# Antibody mutations at the interface with protein adenylyltransferase

The target is protein adenylyltransferase: MKLSDIKTKSIPILKKHGIKKAAIFGSYVRGEETKESDIDLLVEFIDVKNKSLLDLIGLEQELEEFFNKKVDVITYNSIHPLLKDYILGEQEVFYEEEY

The starting antibody Fv, numbered sequentially along each chain: VH: QVELVQSGAEVKKPGESLKISCKGSGYTFNYLSVGWVRQAPGKGLEWMGIILPPLSITMYSPSFQGQVTISADKSISTAYLQWSSLKASDTAMYYCATYIGGSTGLLYWGQGTLVTVSS VL: DIALTQPASVSGSPGQSITISCTGTSSDVERYEYVSWYQQHPGKAPKLMIYDVSIRPSGVSNRFSGSKSGNTASLTISGLQAEDEADYYCSSLDRIEKEWVFGGGTKLTVL

Predicted structure:
Amino acid sequence: MKLSDIKTKSIPILKKHGIKKAAIFGSYVRGEETKESDIDLLVEFIDVKNKSLLDLIGLEQELEEFFNKKVDVITYNSIHPLLKDYILGEQEVFYEEEY
Amino acid sequence: QVELVQSGAEVKKPGESLKISCKGSGYTFNYLSVGWVRQAPGKGLEWMGIILPPLSITMYSPSFQGQVTISADKSISTAYLQWSSLKASDTAMYYCATYIGGSTGLLYWGQGTLVTVSS
Amino acid sequence: DIALTQPASVSGSPGQSITISCTGTSSDVERYEYVSWYQQHPGKAPKLMIYDVSIRPSGVSNRFSGSKSGNTASLTISGLQAEDEADYYCSSLDRIEKEWVFGGGTKLTVL
Repeated sequence: MKLSDIKTKSIPILKKHGIKKAAIFGSYVRGEETKESDIDLLVEFIDVKNKSLLDLIGLEQELEEFFNKKVDVITYNSIHPLLKDYILGEQEVFYEEEY
Repeated sequence: QVELVQSGAEVKKPGESLKISCKGSGYTFNYLSVGWVRQAPGKGLEWMGIILPPLSITMYSPSFQGQVTISADKSISTAYLQWSSLKASDTAMYYCATYIGGSTGLLYWGQGTLVTVSS
Repeated sequence: DIALTQPASVSGSPGQSITISCTGTSSDVERYEYVSWYQQHPGKAPKLMIYDVSIRPSGVSNRFSGSKSGNTASLTISGLQAEDEADYYCSSLDRIEKEWVFGGGTKLTVL
């Protein structure tokens, strides 16, 4: 699975789940991925106040079913402050709602 | 509610290796950052490092960088603290704890693992 | 490196209010943006009392309050009770050294 396929094919699912921003992180961005590598995503919901962990798990499960790979999804607002600069410096944003 | 259960007390000799564990319950554990905190006998709390298991990101206190290894196994909701070669000065209580979302509080604490290193 | 300085001990009588200070060694107030307070009874794990300077977790008595001015954070315990006798630790994120720092702890005695 190429990085470009992950980006392109995930967008319809991200839109379905009300995501306004998505980035790839981890081995796929560094070009170090293997067949066993997880897909690591950072997301921001359009309507954060009405989203729960169940919404995040639902997105994650649909992506895992579609790609037939382990997908880890976390939100930007759940990142611990100590880790934030590192994560934001290493991410590759590939989707952002224009509104 | 998250519960953290740590592995049992250890009595070791200098130079021995050790890996202690912190097993979390519930789905939320796998989405939380886990910190490790040391407390030497009769002393205060010292932050050792943090791991974010979903992204496999680990950051260490400068005082502990290169002294320990922090890791996690998401499939069994378990974080680890590991030494390749223990020193007598490693004698302490070791706590794991989780942070509250993206904030700074360590809300859920394990019961502690006492590590005693003596000849 | 920063350090967080707490008084070694404080004491109070039942029903009084007491304040425990936590002062950072650097004047750079951004090193003290995120302050937490922990209570620790002997032989027990620490308990979070206050996070993000002034926020109480669910289940913590409103007798506990936190504040910050410059490089000094304060934990105030009103209506002091015998069970409040414990060690109290402040902590802060040092954004410059990128580490979490604890204060040395304060022993609270209820007389």

All structures here, and all verdicts on whether a mutation strengthens, weakens or maintains binding, are computed rather than measured.

## The surface around target H80 to L83

What does heavy-chain L52->V do in CDR-H2? The mutant is predicted to bind worse than the starting design. The leucine rests against target L83, and the shorter valine may not reach it, though the mutant cannot be placed reliably on the target.

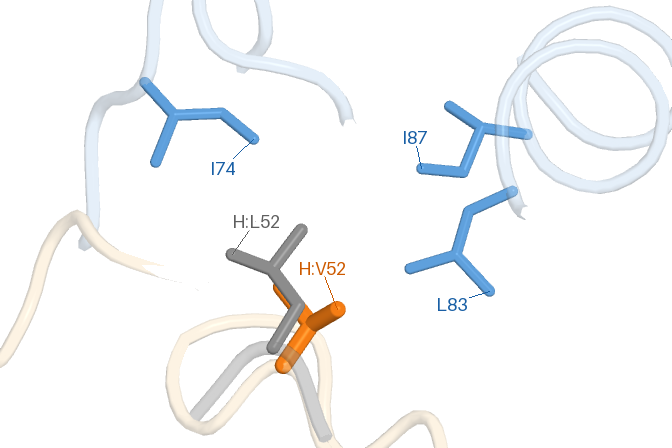
Heavy-chain L52->V beside target I74, L83 and I87, with the old side chain gray, the new one orange and target residues blue. These views use one predicted model apiece and draw its polar contacts as dashes; some don't hold up in repeat predictions, and the text doesn't count them.

How does light-chain K98->V fare in CDR-L3? Predicted binding is worse. The lysine only grazes target L82 and D85. Its positive charge may complement that aspartate, but the mutant's binding geometry is too uncertain to tell.

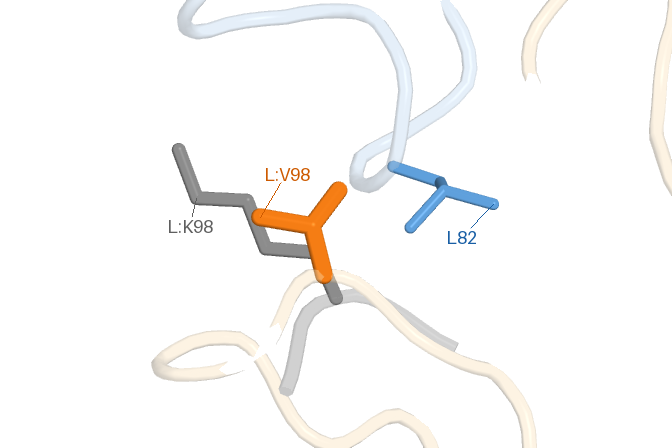
Light-chain K98->V near target L82.

What follows from heavy-chain I50->T in CDR-H2? This mutant is predicted to bind worse. Isoleucine lies against target H80 and L83, and the smaller, polar threonine probably fills that space poorly. No dependable model shows its contacts.

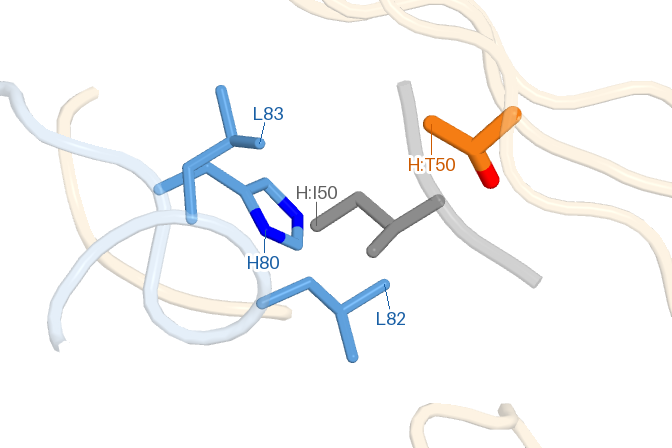
Heavy-chain I50->T with target H80, L82 and L83.

What about heavy-chain Y99->I in CDR-H3? Worse binding is predicted. The tyrosine meets target H80, which may prefer a flat aromatic neighbor to a short, branched one. Where the isoleucine would sit is unclear.

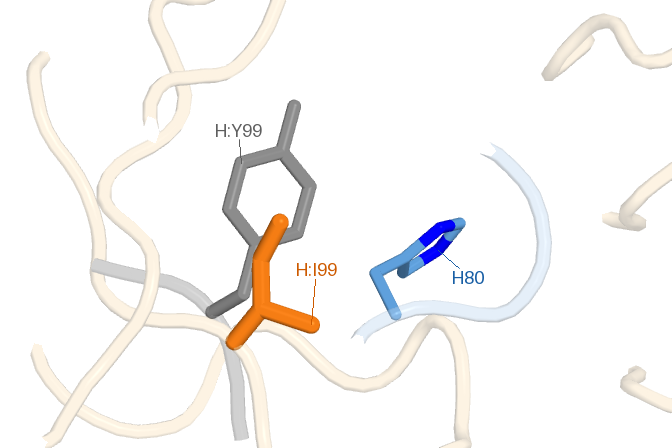
Heavy-chain Y99->I with target H80.

## CDR-H2 and CDR-L3

How does heavy-chain L55->H affect binding? The mutant is predicted to bind worse. This CDR-H2 leucine nestles among target F25, D40, I74 and I87. The mutant yields no trustworthy complex, but a polar ring plausibly suits this mostly hydrophobic patch less well.

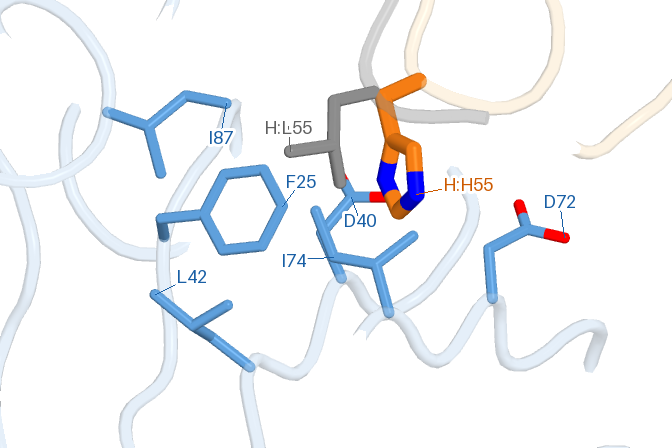
Heavy-chain L55->H among target F25, D40, L42, D72, I74 and I87.

What happens with light-chain L93->F in CDR-L3? Binding is predicted to be worse. Leucine fits against target P81 and L82, where a rigid ring may be too bulky, although the mutant's placement is uncertain.

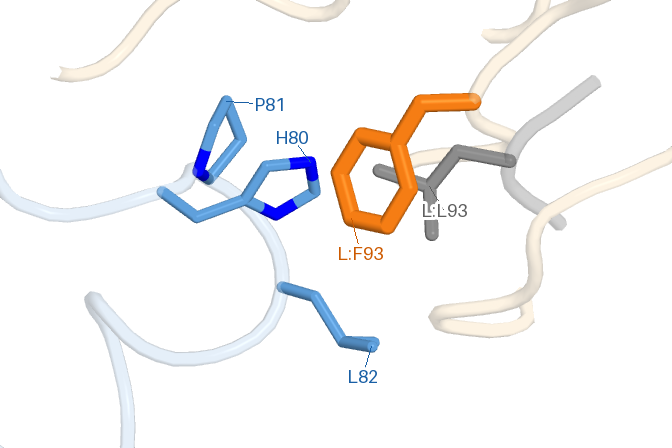
Light-chain L93->F with target H80, P81 and L82.

How does heavy-chain L55->I compare with the starting design? It is predicted to bind about as well and is not kept. Isoleucine retains target F25, D40 and I87 but loses I74. Heavy-chain L52 and I57 let go of target L83 and F25, respectively, while heavy-chain K74 settles against target D38 and D72. Preserving aliphatic character seems to make these shifts tolerable.

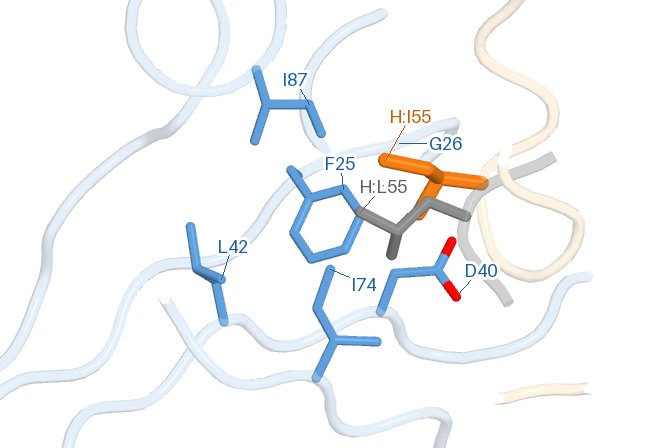
Heavy-chain L55->I among target F25, G26, D40, L42, I74 and I87.

What does light-chain L93->Y do? The prediction is worse binding. No reliable structure shows what replaces the leucine's contacts with target P81 and L82. Together with phenylalanine, the result suggests that large rings fit poorly here.

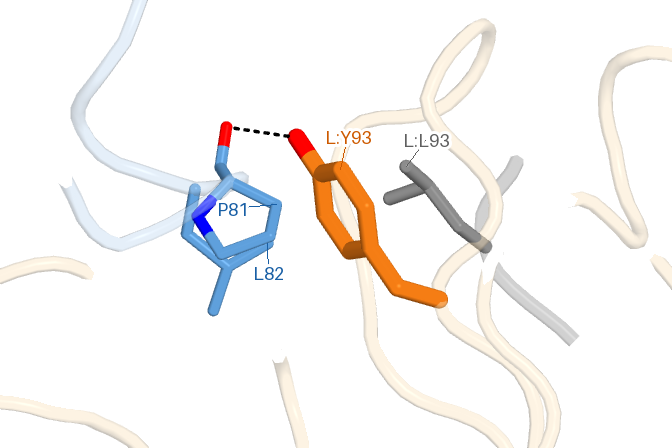
Light-chain L93->Y with target P81 and L82.

What comes of heavy-chain P54->V in CDR-H2? This mutant is predicted to bind far better and becomes the best design so far. Proline touches target I74, whereas valine leans on target D72 and heavy-chain L52 takes up the I74 contact. Light-chain R95 gains a salt bridge to target D85, although heavy-chain Y31 loses target I57. Removing proline's backbone constraint may let the loop seat more comfortably.

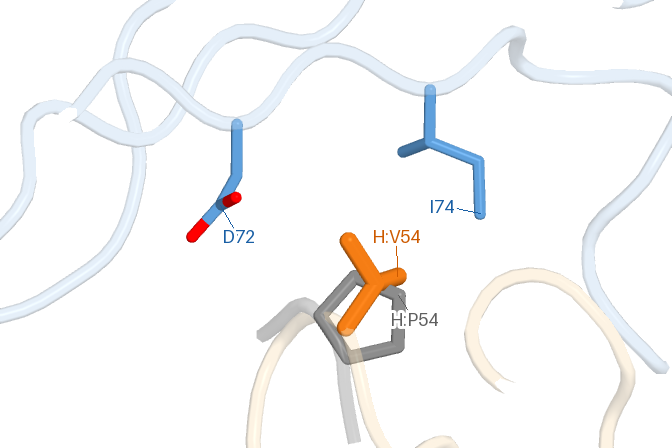
Heavy-chain P54->V with target D72 and I74.

## CDR-H1 and the other loops facing the target's helices

With heavy-chain V54 in place, what does heavy-chain Y31->L do? Predicted binding is far worse. This CDR-H1 tyrosine lies on target L53 and L56 and hydrogen-bonds to E60. Leucine merely brushes target L53, V73 and I74, and the salt bridge from light-chain R95 disappears. Heavy-chain L55 gains target I87, which apparently cannot make up for the missing ring and hydroxyl.

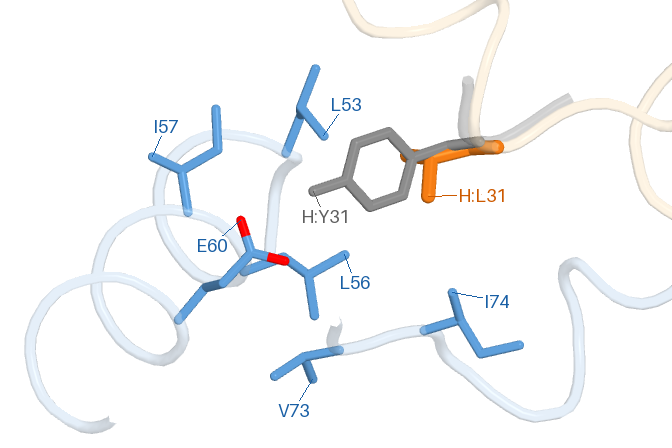
Heavy-chain Y31->L with target L53, L56, I57, E60, V73 and I74.

How does light-chain L93->Q fare? It is predicted to bind worse than the best design so far. There, leucine contacts target H80, P81 and L82. Glutamine keeps only L82, and light-chain R95 loses its bridge to target D85. With both aromatic mutants also worse, the site appears to favor a medium-sized hydrophobic side chain.

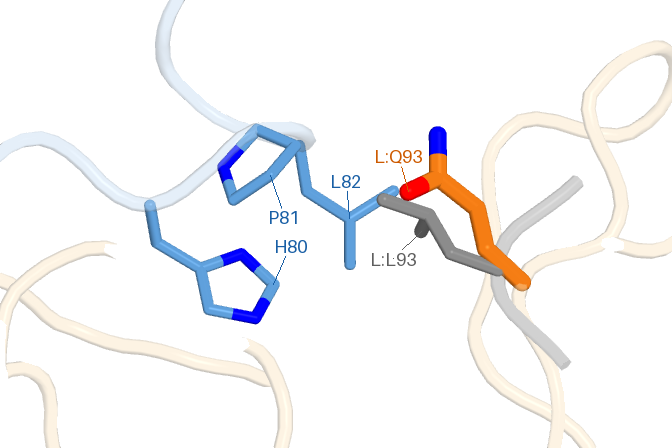
Light-chain L93->Q with target H80, P81 and L82.

What is the effect of heavy-chain T28->I in CDR-H1? Predicted binding is essentially unchanged, and threonine stays. Both side chains rest on target L53, which suggests that the hydroxyl is dispensable and extra hydrocarbon adds little.

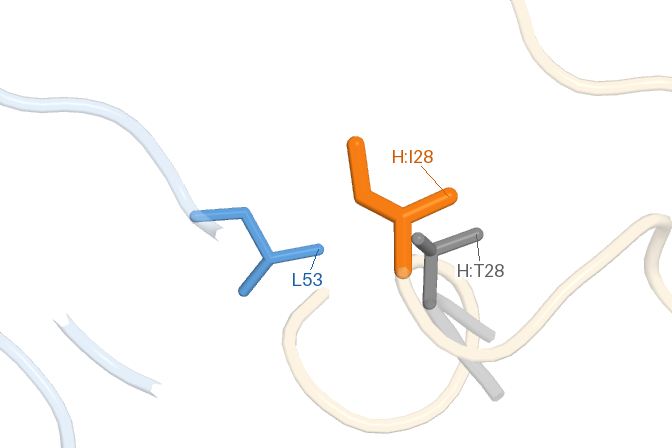
Heavy-chain T28->I with target L53.

What about heavy-chain P53->I in CDR-H2? The mutant is predicted to bind worse. Neither residue holds a lasting contact with the target, so direct contacts do not explain it. The bridge from light-chain R95 to target D85 is lost, perhaps because this proline shapes the loop and thereby how the antibody sits.

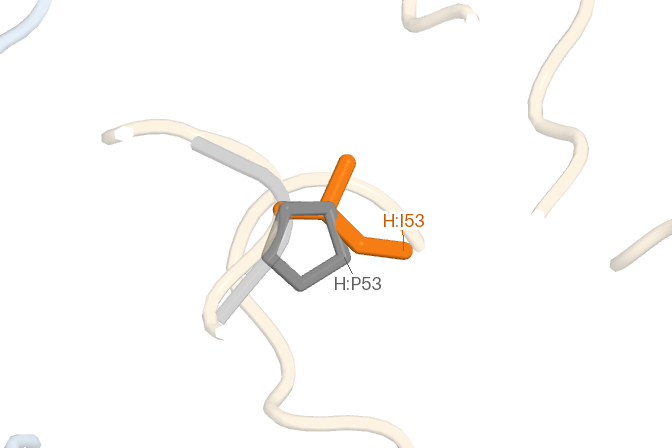
The site of heavy-chain P53->I, with no target residue close enough to draw.

## The surface around target N77 to L82

What does heavy-chain S103->G do in CDR-H3? It is predicted to bind about the same and is not carried forward. Serine skims target H80 and P81, while glycine has no stable contact, and light-chain W100 gains a hydrogen bond to target H80. The serine side chain seems to contribute little.

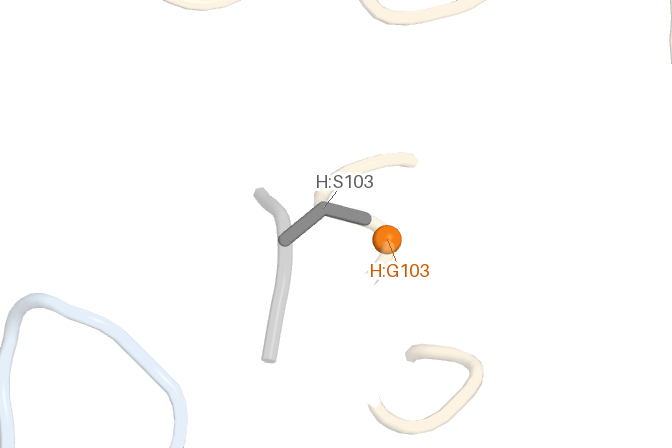
The site of heavy-chain S103->G, with no target residue close enough to draw.

How does heavy-chain G101->D fare in the same loop? Better binding is predicted, making this the best design so far. Glycine only brushes target N77 through H80, whereas aspartate sits against S78. A backbone hydrogen bond from heavy-chain G102 to target N77 is lost, but a polar side chain beside the target's serine may more than compensate.

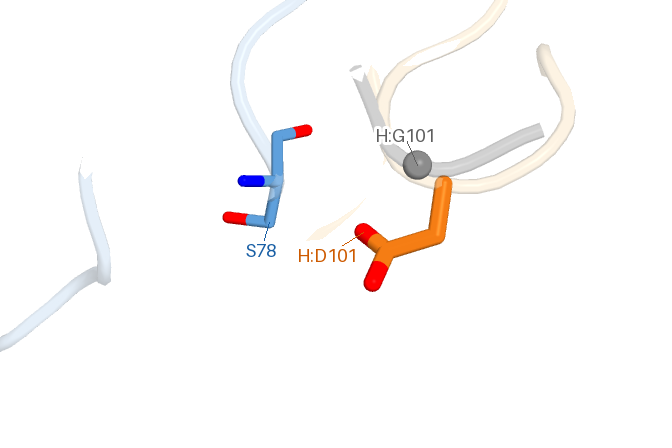
Heavy-chain G101->D with target S78.

With heavy-chain V54 and D101 in place, what follows from heavy-chain S33->F in CDR-H1? This mutant is predicted to bind worse. Serine lightly touches target H80 and L83, while phenylalanine presses on both and on I79. Heavy-chain I57 gains target L83, but heavy-chain L52 loses it, and heavy-chain Y27 loses target I57. The ring may win its contacts by displacing its neighbors.

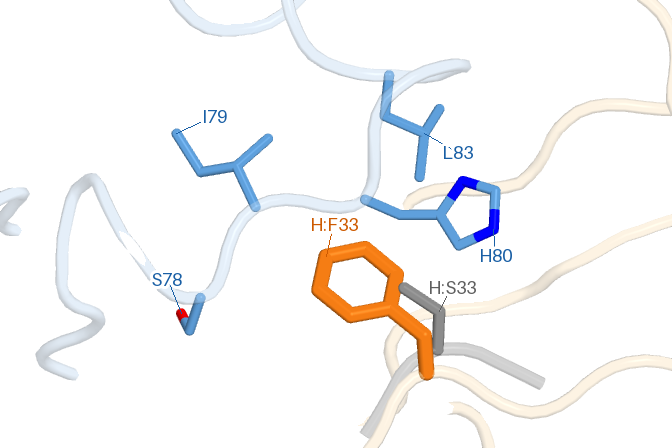
Heavy-chain S33->F with target S78, I79, H80 and L83.

What happens with light-chain W100->I in CDR-L3? The mutant is predicted to bind better and becomes the best design so far. Tryptophan touches target H80 in the starting design but by now has no consistent partner. Isoleucine reaches target L82, and heavy-chain Y31 regains target I57. A compact aliphatic side chain probably fits more neatly beside the target's leucine.

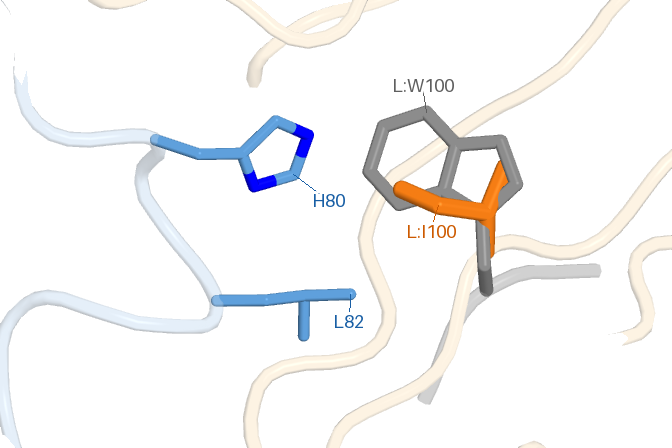
Light-chain W100->I with target H80 and L82.

What does heavy-chain G102->P do in CDR-H3? Binding is predicted to be worse, so glycine stays. Its backbone now hydrogen-bonds to that of target S78, whereas proline only grazes target N77, I79 and P81. Proline lacks an amide hydrogen and restricts the backbone, and either could cost that bond. Heavy-chain Y31 also loses target I57, though light-chain R95 gains a bridge to target D85.

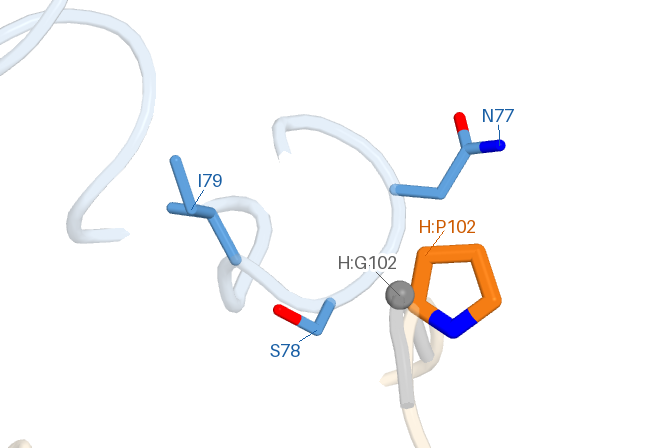
Heavy-chain G102->P with target N77, S78 and I79.

## The whole interface

The best design overall combines heavy-chain P54->V and G101->D with light-chain W100->I, and is predicted to bind far better than the start.

Its sequence: VH: QVELVQSGAEVKKPGESLKISCKGSGYTFNYLSVGWVRQAPGKGLEWMGIILPVLSITMYSPSFQGQVTISADKSISTAYLQWSSLKASDTAMYYCATYIDGSTGLLYWGQGTLVTVSS VL: DIALTQPASVSGSPGQSITISCTGTSSDVERYEYVSWYQQHPGKAPKLMIYDVSIRPSGVSNRFSGSKSGNTASLTISGLQAEDEADYYCSSLDRIEKEIVFGGGTKLTVL

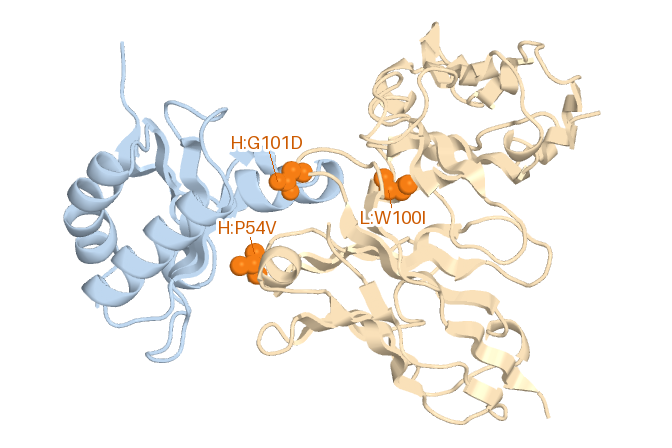
The final complex, with the target pale blue, the binder pale orange and side chains that differ from the start as orange spheres.

The predictions favor close, largely hydrophobic packing around target H80 to L83. That means heavy-chain I50, L52 and aromatic Y99, a small residue at heavy-chain 33, and medium-sized aliphatic side chains at light-chain 93 and 100. The target helix spanning L53 to E60 is well served by heavy-chain Y31, with both a ring and a hydroxyl. Near target F25, D72 and I74, the models favor valine at heavy-chain 54 and leucine or isoleucine at 55, while heavy-chain K74, never varied, forms salt bridges to target D38 and D72. At target S78, they favor heavy-chain D101 followed by glycine.

The same predictions argue against shrinking the packing residues at heavy-chain 31, 50, 52 and 99, or putting polar side chains in the aliphatic sites. They also disfavor large rings at heavy-chain 33 or light-chain 93, and proline at heavy-chain 102. Heavy-chain P53 and light-chain K98 appear worth keeping despite making little direct contact.